Engineer: A lysine borders a patch of leucines and methionines on our target, the DNA/RNA-binding protein Alba from Nitrososphaerota.

The target is: MLNDETYEPQGHEQTEKSDESIVYIGNDPVMQSALEVLSILGNKKKITIKSKGNSIPNAVAVANIITEKMLNGNSKVEKINLDTDAAAGIGRMTSTIEIILLKI

The starting nanobody is: QVQLQESGGGLVQAGGSLRLSCAASGFTSSALAEGWYRQAPGKEREFVAWILRDGNTVYADSVKGRFTISRDNAKNTVYLQMNSLKPEDTAVYYCARWVEIGGSVYLYWGQGTQVTVSS

Backbone model:
């Protein structure tokens, strides 16, 4: 059982059209991440952008590029969730963000 | 000296069709995304359609089902087929191109072509 076991869920539903996809924003160039988000919004009405720590500014920049440039007038920020990811061990906390974008 | 040149605009009756073209010249890199925006009098410029490098397309809801974006890579030209035109589609239409140059990404605009839809 090597490699990629994550991906053959039994009963994988075809009705998944939840209109929600998740993209994690790390240290890639912001415009590269924005184009990935735009590609997903070609097929979906909603996307959740997730990021943490030092990558949070990149996630904000991606959301702004989508809503203010790439899909201006046809998208909006639905919700922003701010939280803390507390790793095991005392004193290690990482800020997290979820930005939910809608294509309208 | 890069250039995007729109053509195909004009006056058309409501319910009619037009096909806009955007010819690109002088670019040394392929586009990351190519698209169309429009600006009606007294309004901000707004998104109409994108076609991405992988061929995926994104449309504004107001034009979905009526407009089709396509690309001819051999001619370095992007098209917008506009069907079932409405007076609300009256605007200057601009093509746009996202290009990566030297690791940076740039957005280029054409000069615009007028589309007028009369009732």

Numbering is sequential along each chain. How do they meet?

Analyst: Binder L32, W50, L52, V58, W98 and V105 cover a largely hydrophobic helical surface, while binder Y37, R45 and F47 engage the stretch from target K69 to N74. All structures and binding effects here are computed from a model's assessment of the interface, not measured.

Engineer: Would binder substitutions A33Y, W50I, V58Y and V105W make a stronger or weaker candidate?

Analyst: Weaker, the prediction suggests. Three side chains grow near target M31, L35 and L38, while binder W50 loses its ring. The candidate cannot be placed reliably, so its contacts offer no explanation.

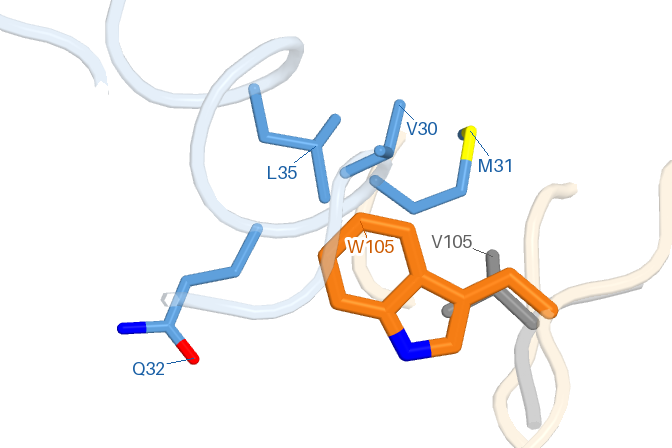
V105W overlaid on the earlier pose, with the old side chain gray, the new one orange, and target V30, M31, Q32 and L35 blue. Dashes in these pictures mark polar contacts in a single prediction; some don't hold up in repeat predictions, and the text doesn't count them.

Engineer: Does W50I alone leave binding unchanged?

Analyst: No, predicted binding goes down. The tryptophan rests against target L38 and hydrogen-bonds to the target M70 backbone. Isoleucine's side chain cannot make that bond, which may matter, though its placement is uncertain.

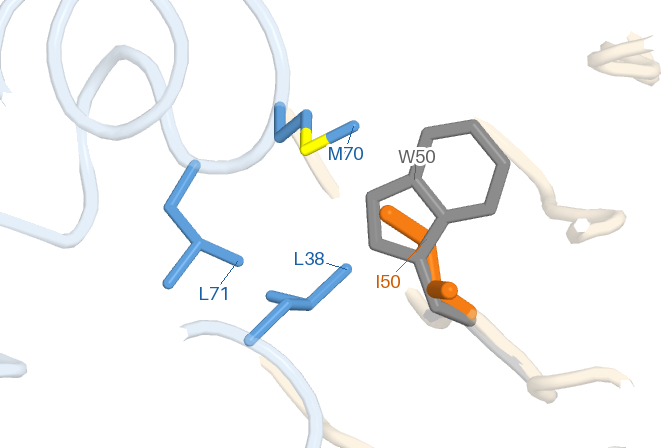
W50I beside target L38, M70 and L71.

Engineer: How would you classify A33N, W50G, N56Y and V105Y together?

Analyst: As affinity-reducing in the model, with no dependable pose. The substitutions remove the tryptophan and replace binder N56, which hydrogen-bonds to target S39, but none can be blamed individually.

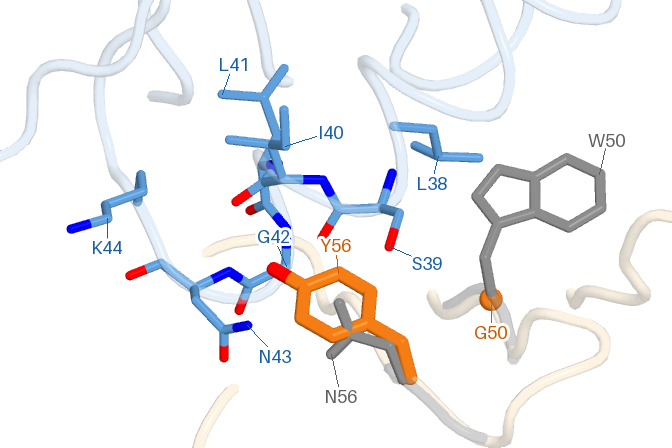
N56Y and W50G overlaid on the earlier pose, near target L38 through K44.

Engineer: What happens to binding with L107E?

Analyst: It is predicted to stay roughly unchanged. The leucine has no consistent partner, and the glutamate only grazes target K69. Binder W98 gains contact with that lysine, while binder Y37 loses its bond to the target M70 backbone. The starting nanobody remains the best design so far.

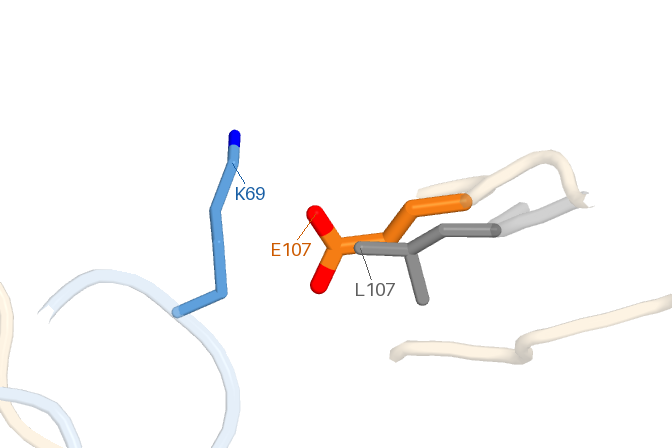
L107E beside target K69.

Engineer: Would A33L, W50S, T57I and L107E together be stronger or weaker?

Analyst: Stronger, by prediction, making this the best design so far. Binder E107 now forms a salt bridge with target K69, which binder W98 also contacts. The serine gives up the tryptophan's contacts, while binder L33 brushes target L38 and M70. Binder position 57 still only skims target G42. Leucine may be using room the tryptophan vacates, but the gain belongs to the combination.

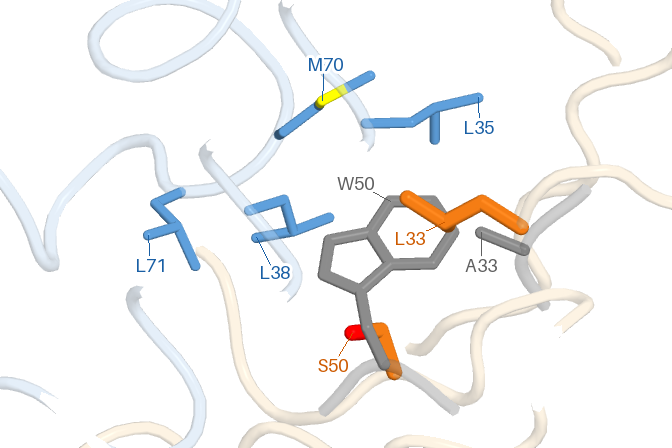
W50S and A33L near target L35, L38, M70 and L71.

Engineer: Carrying those forward, do L52F, N56H, W98F and E107Y leave binding unchanged?

Analyst: No, computed binding falls sharply. All four replaced residues have target partners, among them M31, L38, S39 and K69. Without a trustworthy pose, the new contacts are unknown.

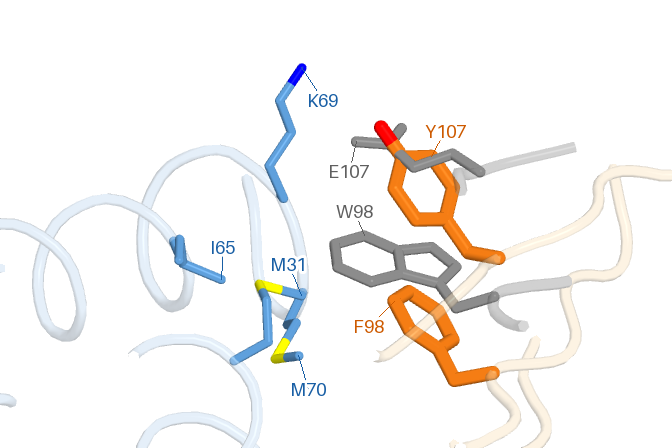
W98F and E107Y near target M31, I65, K69 and M70.

Engineer: Is E107Y alone affinity-enhancing, affinity-reducing or neutral?

Analyst: Affinity-reducing, as modelled. Tyrosine hydrogen-bonds to target K69, but the salt bridge disappears. That suggests the positive lysine prefers a negative partner to a merely polar one.

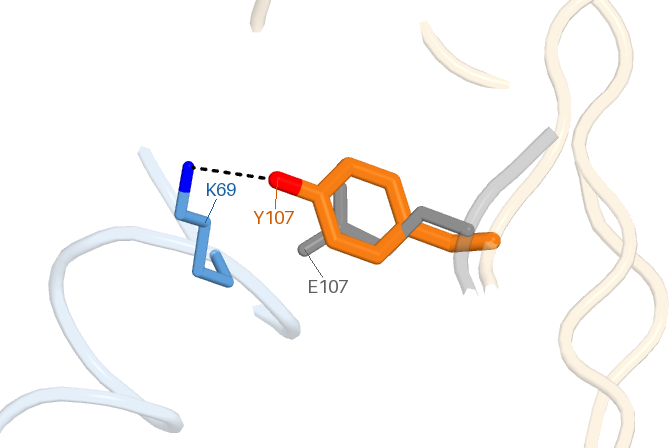
E107Y beside target K69.

Engineer: What happens if we go with V105I?

Analyst: Little changes in predicted binding, so valine stays. Both side chains lie against target M31, and the extra carbon apparently adds nothing useful.

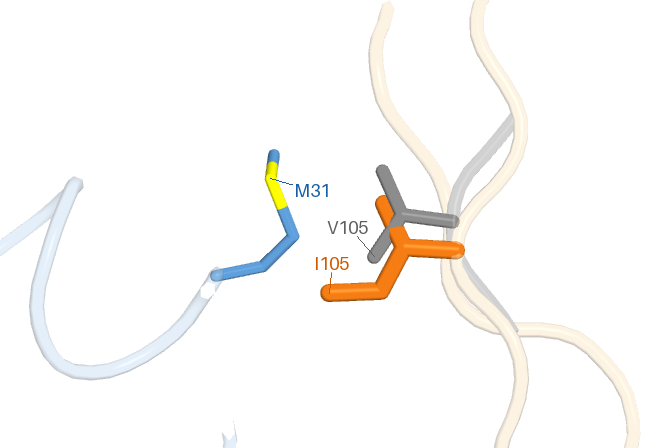
V105I beside target M31.

Engineer: Would V58L make a stronger or weaker candidate?

Analyst: Neither; it is predicted to be equivalent and is not kept. Valine sits against target G42, and leucine also reaches target L38, L41 and L71. Meanwhile, binder W98 loses contact with target K69. Broader local packing need not improve the whole interface.

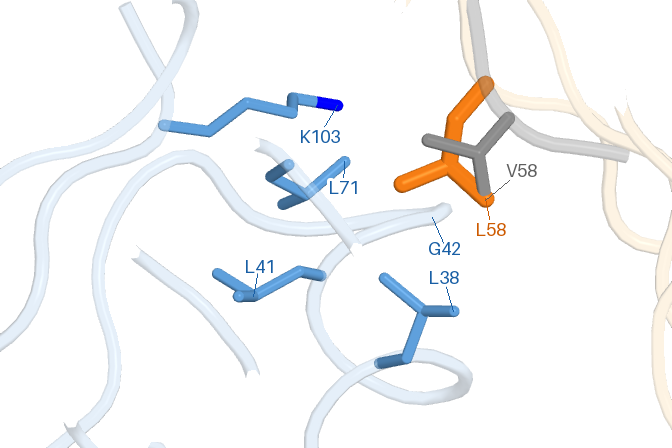
V58L among target L38, L41, G42, L71 and K103.

Engineer: Does L52W leave binding unchanged?

Analyst: No, expected binding drops steeply. The leucine fits against target L38 and S39. Tryptophan may be too bulky there, although no reliable pose confirms that.

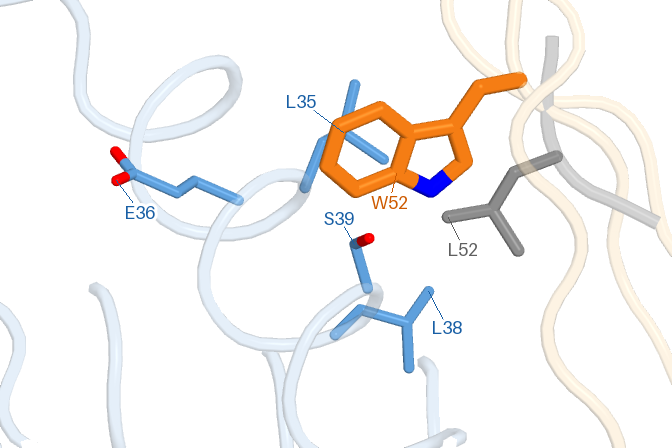
L52W near target L35, E36, L38 and S39.

Engineer: Classify the candidate with L33A, S50W, V58I and E100S.

Analyst: Affinity-reducing, by prediction. The restored tryptophan regains target L38 and M70, and the isoleucine meets target L38 and G42. However, binder position 33 loses its light contacts, binder Y37 its bond to target M70, and binder D61 its packing against target I104. Binder position 100 has no regular partner either way. Recovering the tryptophan's contacts apparently isn't enough.

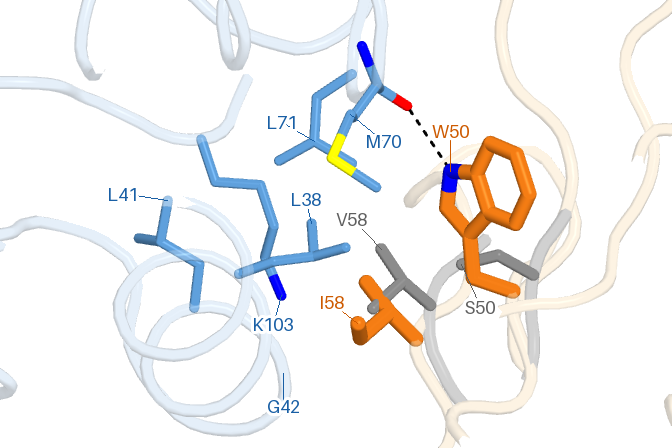
V58I and S50W near target L38, G42, M70 and L71.

Engineer: What happens to binding with D54Q?

Analyst: It improves in the model, giving the best design so far. The aspartate hydrogen-bonds to target S39, whereas glutamine has no lasting contact, and binder W98 loses its packing against target K69. These contacts don't explain the gain.

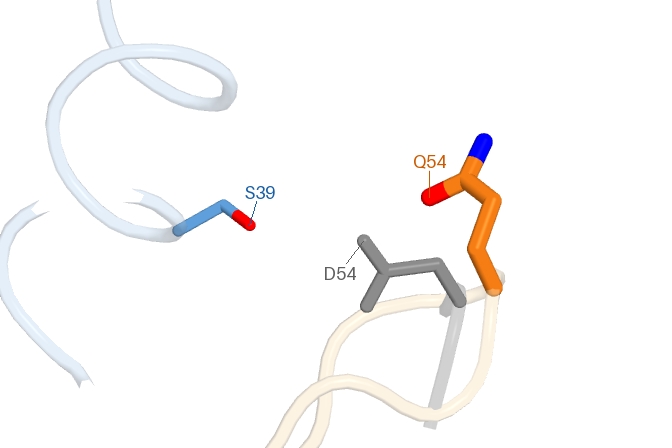
D54Q beside target S39.

Engineer: Would adding Y59M make it stronger or weaker?

Analyst: Stronger, the prediction says, so methionine is carried forward too. Both residues hydrogen-bond to target K103 through their own backbone, leaving the benefit unexplained.

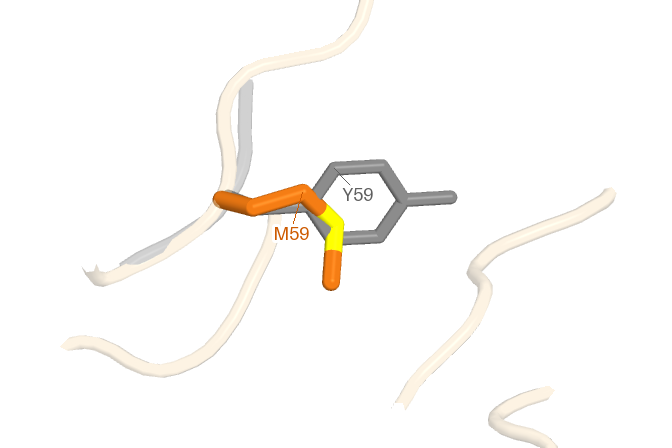
Y59M, with no target residue close enough to draw.

Engineer: Do L33I, L52F, W98Q and V105W leave binding unchanged?

Analyst: No, predicted binding is far weaker. In the best design so far, binder L33 nestles against target L35, L38 and M70, binder L52 meets target L38 and S39, and the other two cover target M31. Reshaping so much hydrophobic surface may spoil the fit, but the new pose is uncertain.

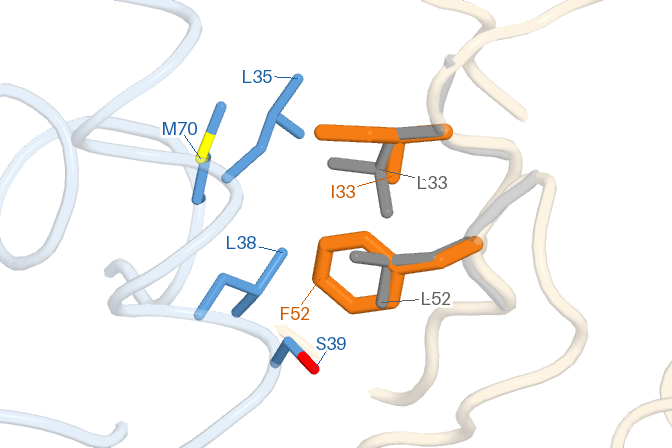
L33I and L52F overlaid on the earlier pose, near target L35, L38, S39 and M70.

Engineer: How would you classify R53G, N56Q, I57K and E107D?

Analyst: As affinity-reducing in the computation. Binder Q56 keeps a hydrogen bond to target S39 and adds packing, while binder positions 53 and 57 still make little or no contact. The shorter aspartate loses the salt bridge and only grazes target K69. Reach may therefore matter alongside charge, though this candidate doesn't isolate it.

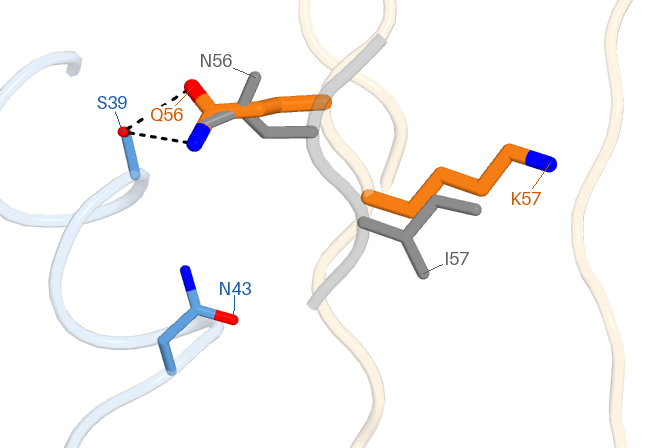
N56Q and I57K near target S39 and N43.

Engineer: What happens if we go with L32W, L33Y, S50W and L52N?

Analyst: Modelled binding gets much weaker. Three leucines that together cover target L35, L38, S39 and M70 give way to large rings or a polar amide, and the small serine near target L38 grows. Crowding and lost packing are plausible, but no convincing pose emerges.

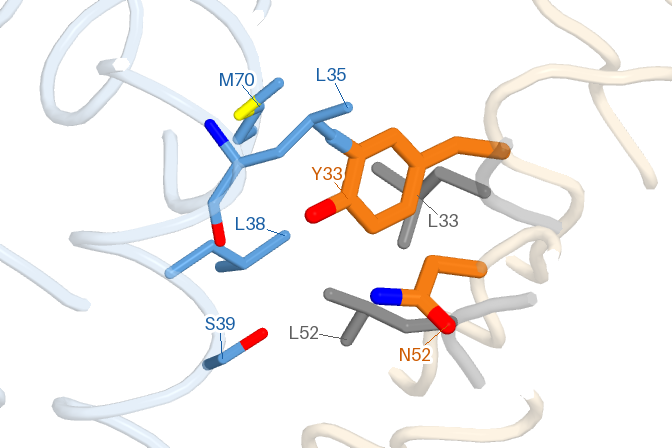
L33Y and L52N near target L35, L38, S39 and M70.

Engineer: Which design is best overall?

Analyst: The one carrying A33L, W50S, D54Q, T57I, Y59M and L107E. It is predicted to bind far better than the start, with moderate confidence in its interface.

Its sequence is: QVQLQESGGGLVQAGGSLRLSCAASGFTSSALLEGWYRQAPGKEREFVASILRQGNIVMADSVKGRFTISRDNAKNTVYLQMNSLKPEDTAVYYCARWVEIGGSVYEYWGQGTQVTVSS

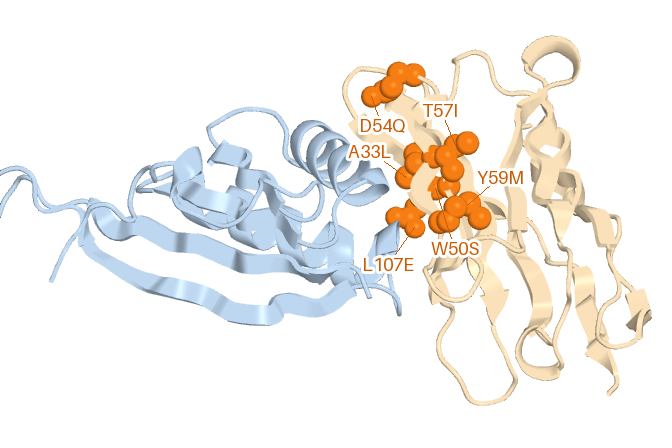
The final complex, with the target pale blue, the binder pale orange and the substituted side chains as orange spheres.

Engineer: What does this target want from a binder?

Analyst: The predictions favor medium-sized hydrophobic side chains over target L35, L38 and M70: leucines at binder positions 32, 33 and 52, with a small serine at 50 accompanying L33. Binder W98 and V105 cover target M31, and glutamate at binder 107 supplies the charge and reach for target K69. Binder Y37, R45 and F47 hold the stretch from target M70 to N74, binder N56 hydrogen-bonds to target S39, and binder D61 pairs with target K103. Binder Q54 and M59 are favored for unclear reasons, while V58L and V105I are merely tolerated. The predictions argue against tryptophan at binder 52, giving up the salt bridge to target K69, and crowding the hydrophobic patch with several new aromatic rings at once.